Biochemist: The target is a universal stress protein from Clostridia, possibly one domain of it: MITEKKEKILVLATAQRNALRLIDYGFSIALANDGELHILHIQKGNSVFDGRHTLKRLQELIDYGSRLGACIHVQCDMDVARCIGSFVEKEEITRVVMGESGQEENEKALSECDRILEVIPEEVRLHVVAREEVQLQRMIV

The starting minibinder has 63 residues: SGSREIEVGGYRVRIEYEPSRPPSIEIRRLPDLTDPPVLVILNKDDVERAIEVVVEALKRAAQ

Structure prediction before any mutation:
Amino acid sequence: MITEKKEKILVLATAQRNALRLIDYGFSIALANDGELHILHIQKGNSVFDGRHTLKRLQELIDYGSRLGACIHVQCDMDVARCIGSFVEKEEITRVVMGESGQEENEKALSECDRILEVIPEEVRLHVVAREEVQLQRMIV
Amino acid sequence: SGSREIEVGGYRVRIEYEPSRPPSIEIRRLPDLTDPPVLVILNKDDVERAIEVVVEALKRAAQ
């Protein structure tokens, strides 16, 4: 008899433009399933400091993710997709939240998205969040 | 192996050194430490720079 497995929701926070929307979506799934929320930021490179705005990104992740009770993971790798696959297996992630591939609009970014989809195990449920940014302005007005 | 611990800007910053594992920095909010941590996995060459960057960011946040 297989017991129910605790849901572990991983948000891939690699696309800065919609990171907060992805985190919000992951939080709603974690809440709905009484699961754990995990946020993973992988800096492509040999150092977590190979990207611009390292300080700002760390501060934003600390501030926002901590308020939602998320465990926040920051690391670097030259092969981002492989790193994600290893993380998913090691941490026994049950669901992955990522942004829609059309956001990047270049061939390199599309290739990386395809690679990520290939490394996620079949049993892991994938949530792809659509690109919807204009509706927040209506709510403010 | 070893560890270092720094308190700055209302946070505890714990640095772990192990020969068989990449070094890491764990950041937790004080005083209750009830929030989940921020975990930064480093290579050996980044450790001192990472400490400087994190400490400076947390000092700024405290102002």

Where do they meet?

Structural biologist: The binder's fourth strand pairs with a target strand at Ile72 and Val74. Its helix covers target Phe49 and reaches Ser47 and Leu55, while its sheet touches target Ile62. Every structure and effect I describe comes from computational prediction, with nothing measured.

Biochemist: The first round is L39I, in the fourth strand, where Leu39 makes backbone hydrogen bonds with target Ile72 and Val74. Which version should bind more strongly?

Structural biologist: The variant is predicted to, and becomes the parent sequence. Ile39 keeps those bonds. Binder Leu42 now touches target Val48 in place of binder Val40, and binder Tyr11 leaves target Ile62. Beta-branched side chains suit strands, so isoleucine may steady the pairing.

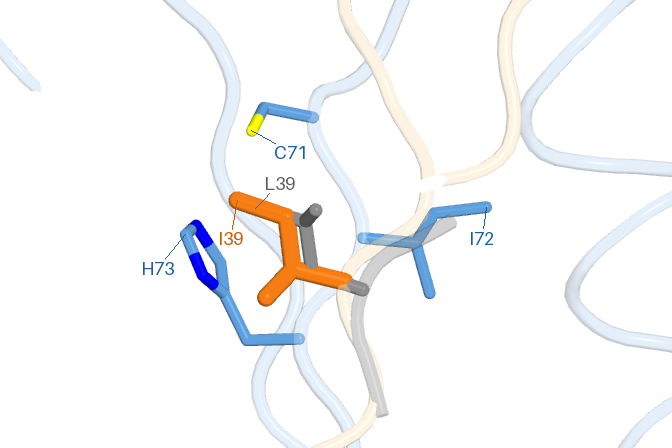
L39I is shown with target Cys71, Ile72 and His73, with the old side chain gray, the new one orange and target residues blue. Dashes in these pictures mark polar contacts in a single prediction; the text counts only contacts that most of the models share.

Biochemist: In the binder's helix, Asp46 hydrogen-bonds to target Ser47 and rests against Phe49. Would D46E raise or lower binding?

Structural biologist: Lower it, by the prediction. Glu46 still bonds to Ser47 but leaves Phe49, and binder Leu42 loses target Val48. The charge is unchanged, so the extra length probably fits this loop less well.

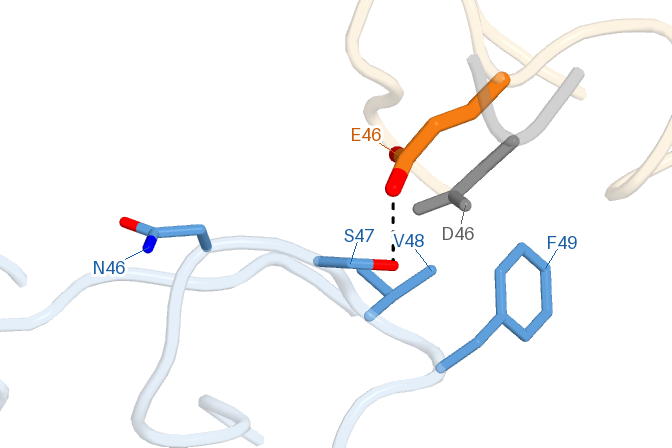
D46E is shown with target Asn46, Ser47, Val48 and Phe49.

Biochemist: A helical turn along, Arg49 also touches target Phe49. Is D46E with R49E predicted to strengthen or weaken binding?

Structural biologist: To weaken it. Glu46 holds target Ser47, but neither glutamate settles against Phe49. Binder Leu42 also loses target Val48, and binder Ala57 loses target Gln59. Uncovering the aromatic ring may be part of the cost.

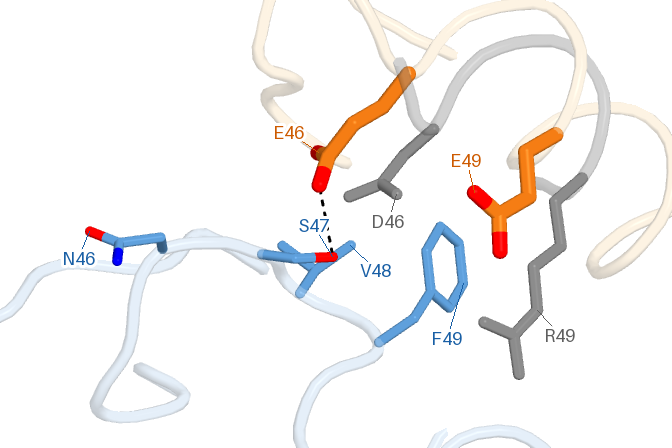
D46E and R49E appear beside target Asn46 through Phe49.

Biochemist: True or false: R49E alone, changing that same neighbor of target Phe49, strengthens binding.

Structural biologist: False; predicted binding gets weaker. Glu49 still touches the ring here, though the binder's Leu42 contact goes. Arginine's long, positive side chain probably suits an aromatic face better than a carboxylate does.

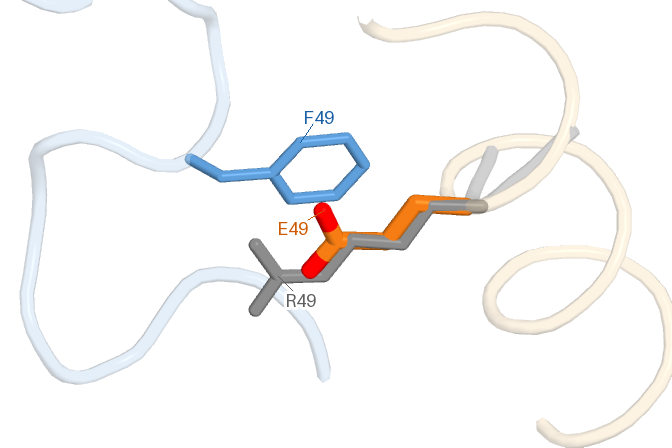
R49E is shown with target Phe49.

Biochemist: P22F changes a binder loop proline with no stable target contact. How does it rank against the parent sequence?

Structural biologist: The parent sequence is predicted to bind more strongly. Phe22 finds no partner, and binder Leu42 slips off target Val48. Proline may help shape the loop, but no direct contact explains this.

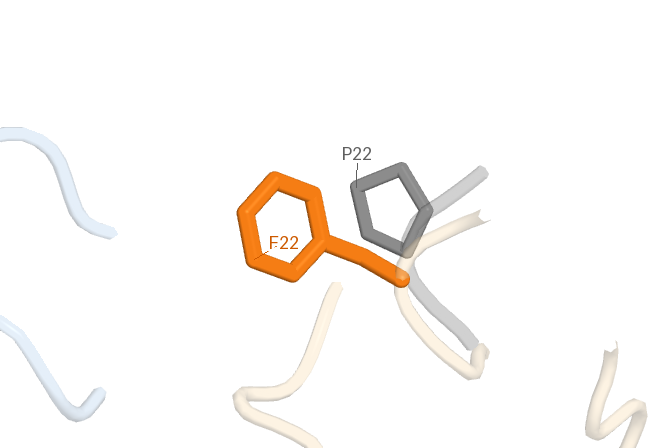
P22F is shown with no target residue near enough to draw.

Biochemist: Pro36, in the loop before the fourth strand, lies against target Gly69, Ala70 and Cys71. Which way would P36E move binding?

Structural biologist: Sharply down, in the prediction. Of those contacts the glutamate keeps only Cys71, and it sits near the target's own Glu36. The binder's Leu42 contact also goes. Lost packing and charge repulsion probably combine.

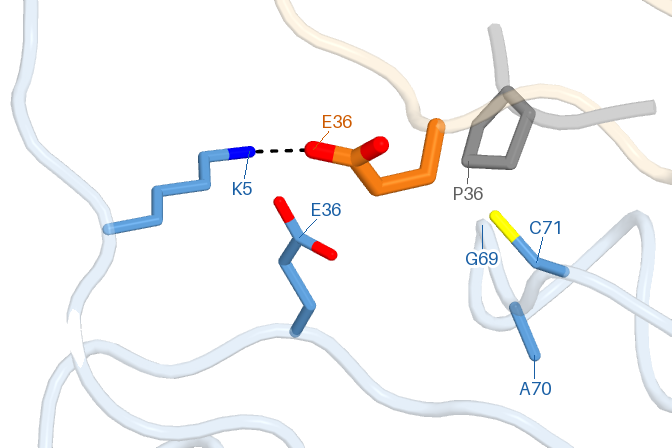
P36E appears with target Lys5, Glu36, Gly69, Ala70 and Cys71.

Biochemist: Binder loop residue Asn43 hydrogen-bonds to the backbone of target Asn46, while Asp45, in the binder's helix, has no lasting contact. Do N43P and D45R together strengthen or weaken binding?

Structural biologist: They are predicted to weaken it, despite new contacts. Pro43 touches target Cys76, and Arg45 takes over bonding to the Asn46 backbone. Binder Ile27 reaches target Ile62, and binder Asp46 bonds to the backbone of target Val48. The contacts don't explain the decline, and neither mutation can be singled out.

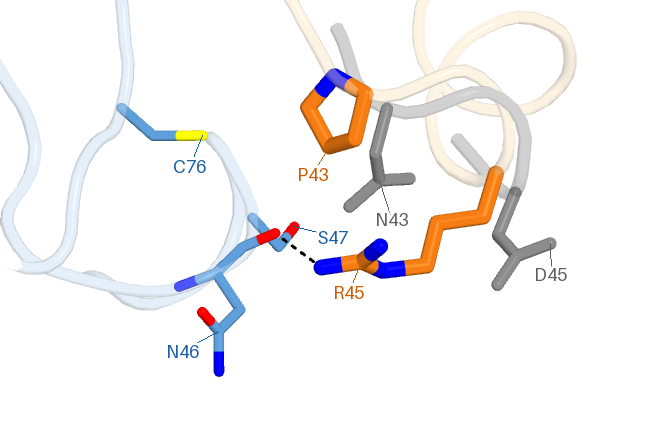
N43P and D45R are shown with target Asn46, Ser47 and Cys76.

Biochemist: True or false: P22F with D32F, at two binder loop positions that don't engage the target, improves binding.

Structural biologist: False; modelled binding weakens. Neither phenylalanine settles on the target, and the binder's Leu42 contact is lost. Hydrophobic rings presumably offer little without a surface to cover.

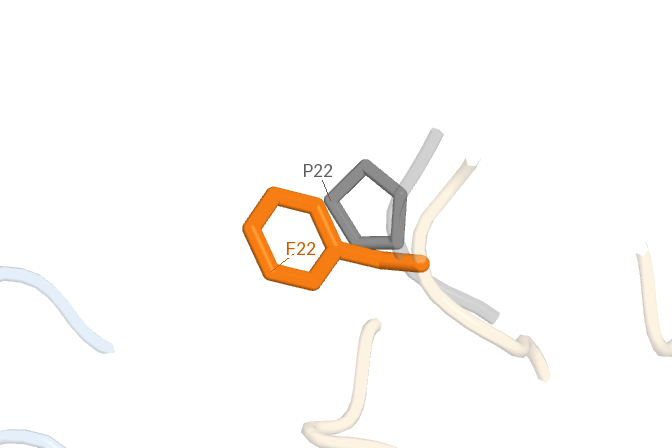
P22F from this pair is shown with no target residue in drawing range.

Biochemist: E7D shortens a first-strand glutamate with no regular target contact, and D46E lengthens the aspartate at target Ser47 and Phe49. Would the pair raise or lower binding?

Structural biologist: I would expect it to lower binding. Asp7 stays unengaged, and Glu46 keeps both partners this time, though the binder's Leu42 contact disappears. So losing Phe49 may not be the whole problem with Glu46.

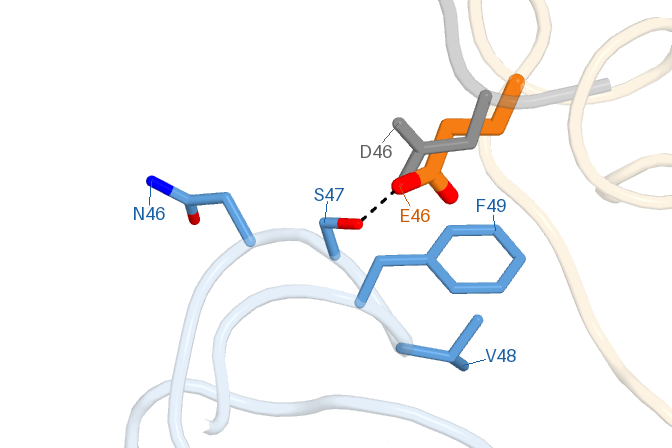
D46E is drawn with target Asn46 through Phe49.

Biochemist: In the parent sequence, second-strand Tyr11 has no stable contact, and Ala57 in the helix touches target Gln59. Is Y11A with A57Y predicted to strengthen or weaken binding?

Structural biologist: To strengthen it greatly, and both join L39I in the parent sequence. Ala11 stays unengaged, while Tyr57 lies across target Gln59, Ile62 and Asp63 and hydrogen-bonds to Asp63. The gain comes despite binder Arg21 nearing the like-charged target Lys90. Tyrosine's broad ring and hydroxyl plausibly suit this partly polar helix, and Ala11 may make room, but their contributions aren't separated.

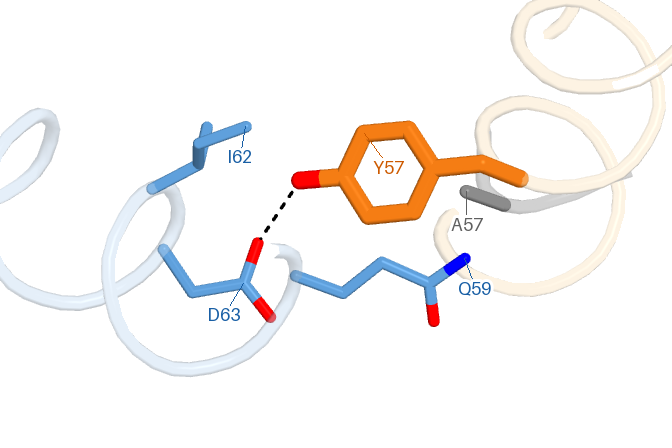
A57Y is shown with target Gln59, Ile62 and Asp63.

Biochemist: True or false: on this new parent sequence, D46E with R49E, at the positions meeting target Ser47 and Phe49, strengthens binding.

Structural biologist: False; computed binding is far weaker. Glu46 keeps the Ser47 bond, but both positions again let go of Phe49. The contacts along the target helix apparently cannot compensate.

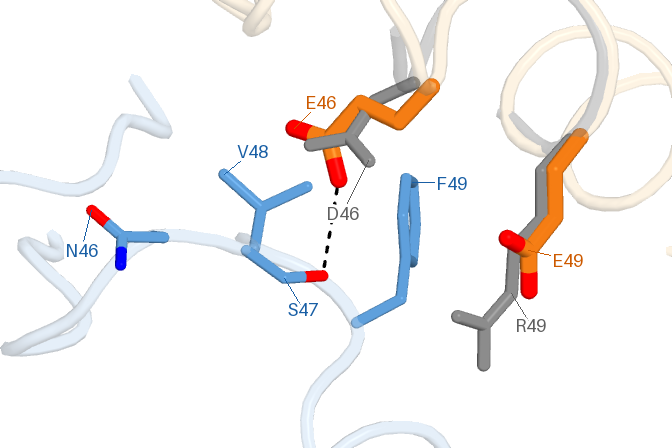
D46E and R49E are drawn with target Asn46 through Phe49.

Biochemist: P22F with R49E changes the noncontacting loop proline and the arginine on target Phe49. Which binds more strongly, variant or parent sequence?

Structural biologist: The parent sequence, by a wide predicted margin. Neither new residue holds a target contact, and binder Leu42 loses target Val48. That fits the setback each mutation gives alone.

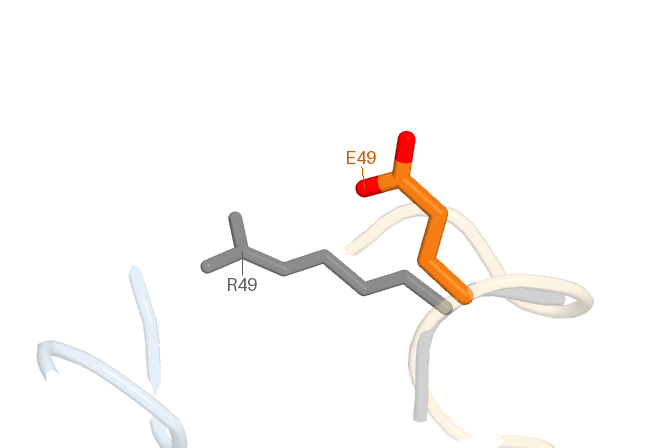
R49E is shown with the old binder laid onto the new pose and no target residue close enough to draw.

Biochemist: Suppose P22F instead accompanies D46E, at the aspartate touching target Ser47 and Phe49. Does binding rise or fall?

Structural biologist: It is expected to fall steeply. Phe22 remains unengaged, and Glu46 touches Ser47 but loses both the hydrogen bond and Phe49. The binder's Leu42 contact goes too. Aspartate's shorter reach again seems the better fit.

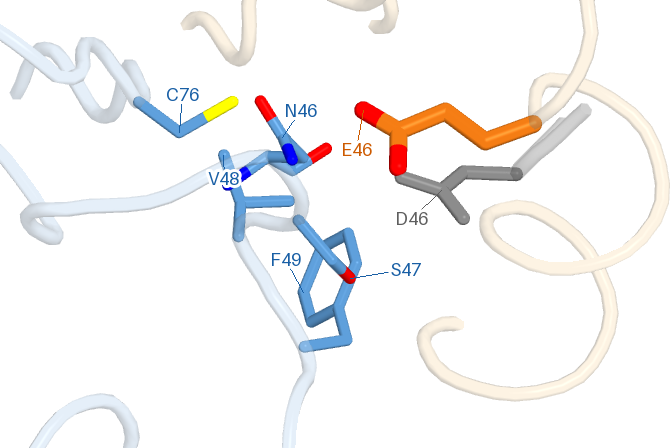
D46E appears with target Asn46 through Phe49, plus Cys76.

Biochemist: And P22F with N43P, replacing the asparagine bonded to the backbone of target Asn46? Stronger or weaker?

Structural biologist: Far weaker is the prediction. The binder can't be placed reliably, so I can't describe new contacts. Proline cannot donate asparagine's hydrogen bond, and changing two loops might disturb the fold, but that is inference.

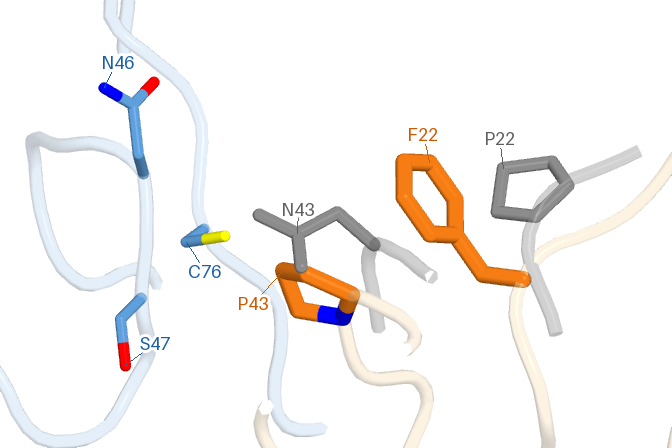
N43P and P22F are shown with target Asn46, Ser47 and Cys76.

Biochemist: D45R and R49E reverse two charges in the binder's helix, at unengaged Asp45 and at the arginine on target Phe49. True or false: binding improves.

Structural biologist: False; predicted binding drops greatly, with no trustworthy arrangement of the complex. An arginine at position 45 apparently cannot stand in for the one at 49, though there are no contacts to show why.

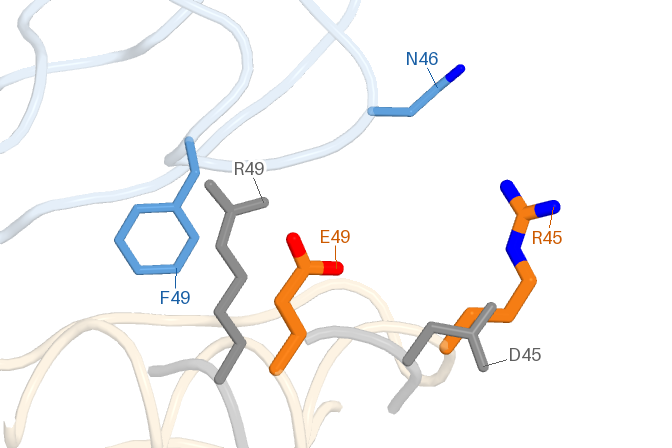
R49E and D45R appear with target Asn46 and Phe49.

Biochemist: This round combines P22F, at the noncontacting proline, with Y57A, at the tyrosine on target Gln59, Ile62 and Asp63. How does it rank?

Structural biologist: The parent sequence is predicted to bind far more strongly, and the variant's placement is uncertain. Alanine lacks tyrosine's reach and hydroxyl, which probably matters, but P22F is unfavorable alone and may share responsibility.

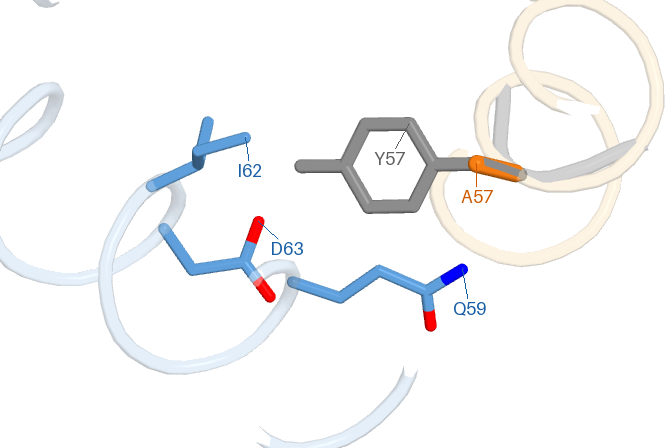
Y57A is shown with target Gln59, Ile62 and Asp63, with the variant laid onto the earlier design's pose.

Biochemist: Which design comes out best overall?

Structural biologist: The one carrying Y11A, L39I and A57Y, with a confidently modelled interface and far stronger predicted binding than the start: SGSREIEVGGARVRIEYEPSRPPSIEIRRLPDLTDPPVIVILNKDDVERAIEVVVEYLKRAAQ

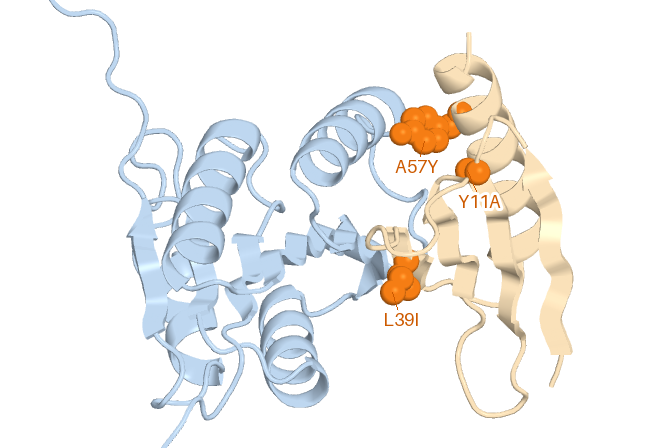
The whole final complex is shown with the target pale blue, the binder pale orange and the side chains changed by Y11A, L39I and A57Y as orange spheres.

Biochemist: So what does this target want from a binder?

Structural biologist: The predictions favor backbone pairing from binder Pro37, Ile39 and Ile41 to target Ile72 and Val74, with isoleucine preferred over leucine at 39. On either side, binder Pro36 covers target Gly69 through Cys71, hydrophobic Leu42 meets target Val48, and Asn43 bonds to target Asn46.

On the binder's helix, they favor a short acid at 46 for target Ser47, and Arg49, Ala50 and Val53 around target Phe49. Tyrosine at 57, introduced together with alanine at 11, supplies a ring and a hydrogen bond for the target helix.

They disfavor glutamate at binder positions 36, 46 and 49, phenylalanine in place of Pro22, and the combinations containing Pro43 or Arg45. Many weaker variants also lose the Leu42 contact, so it is worth watching even when a mutation lies away from the interface.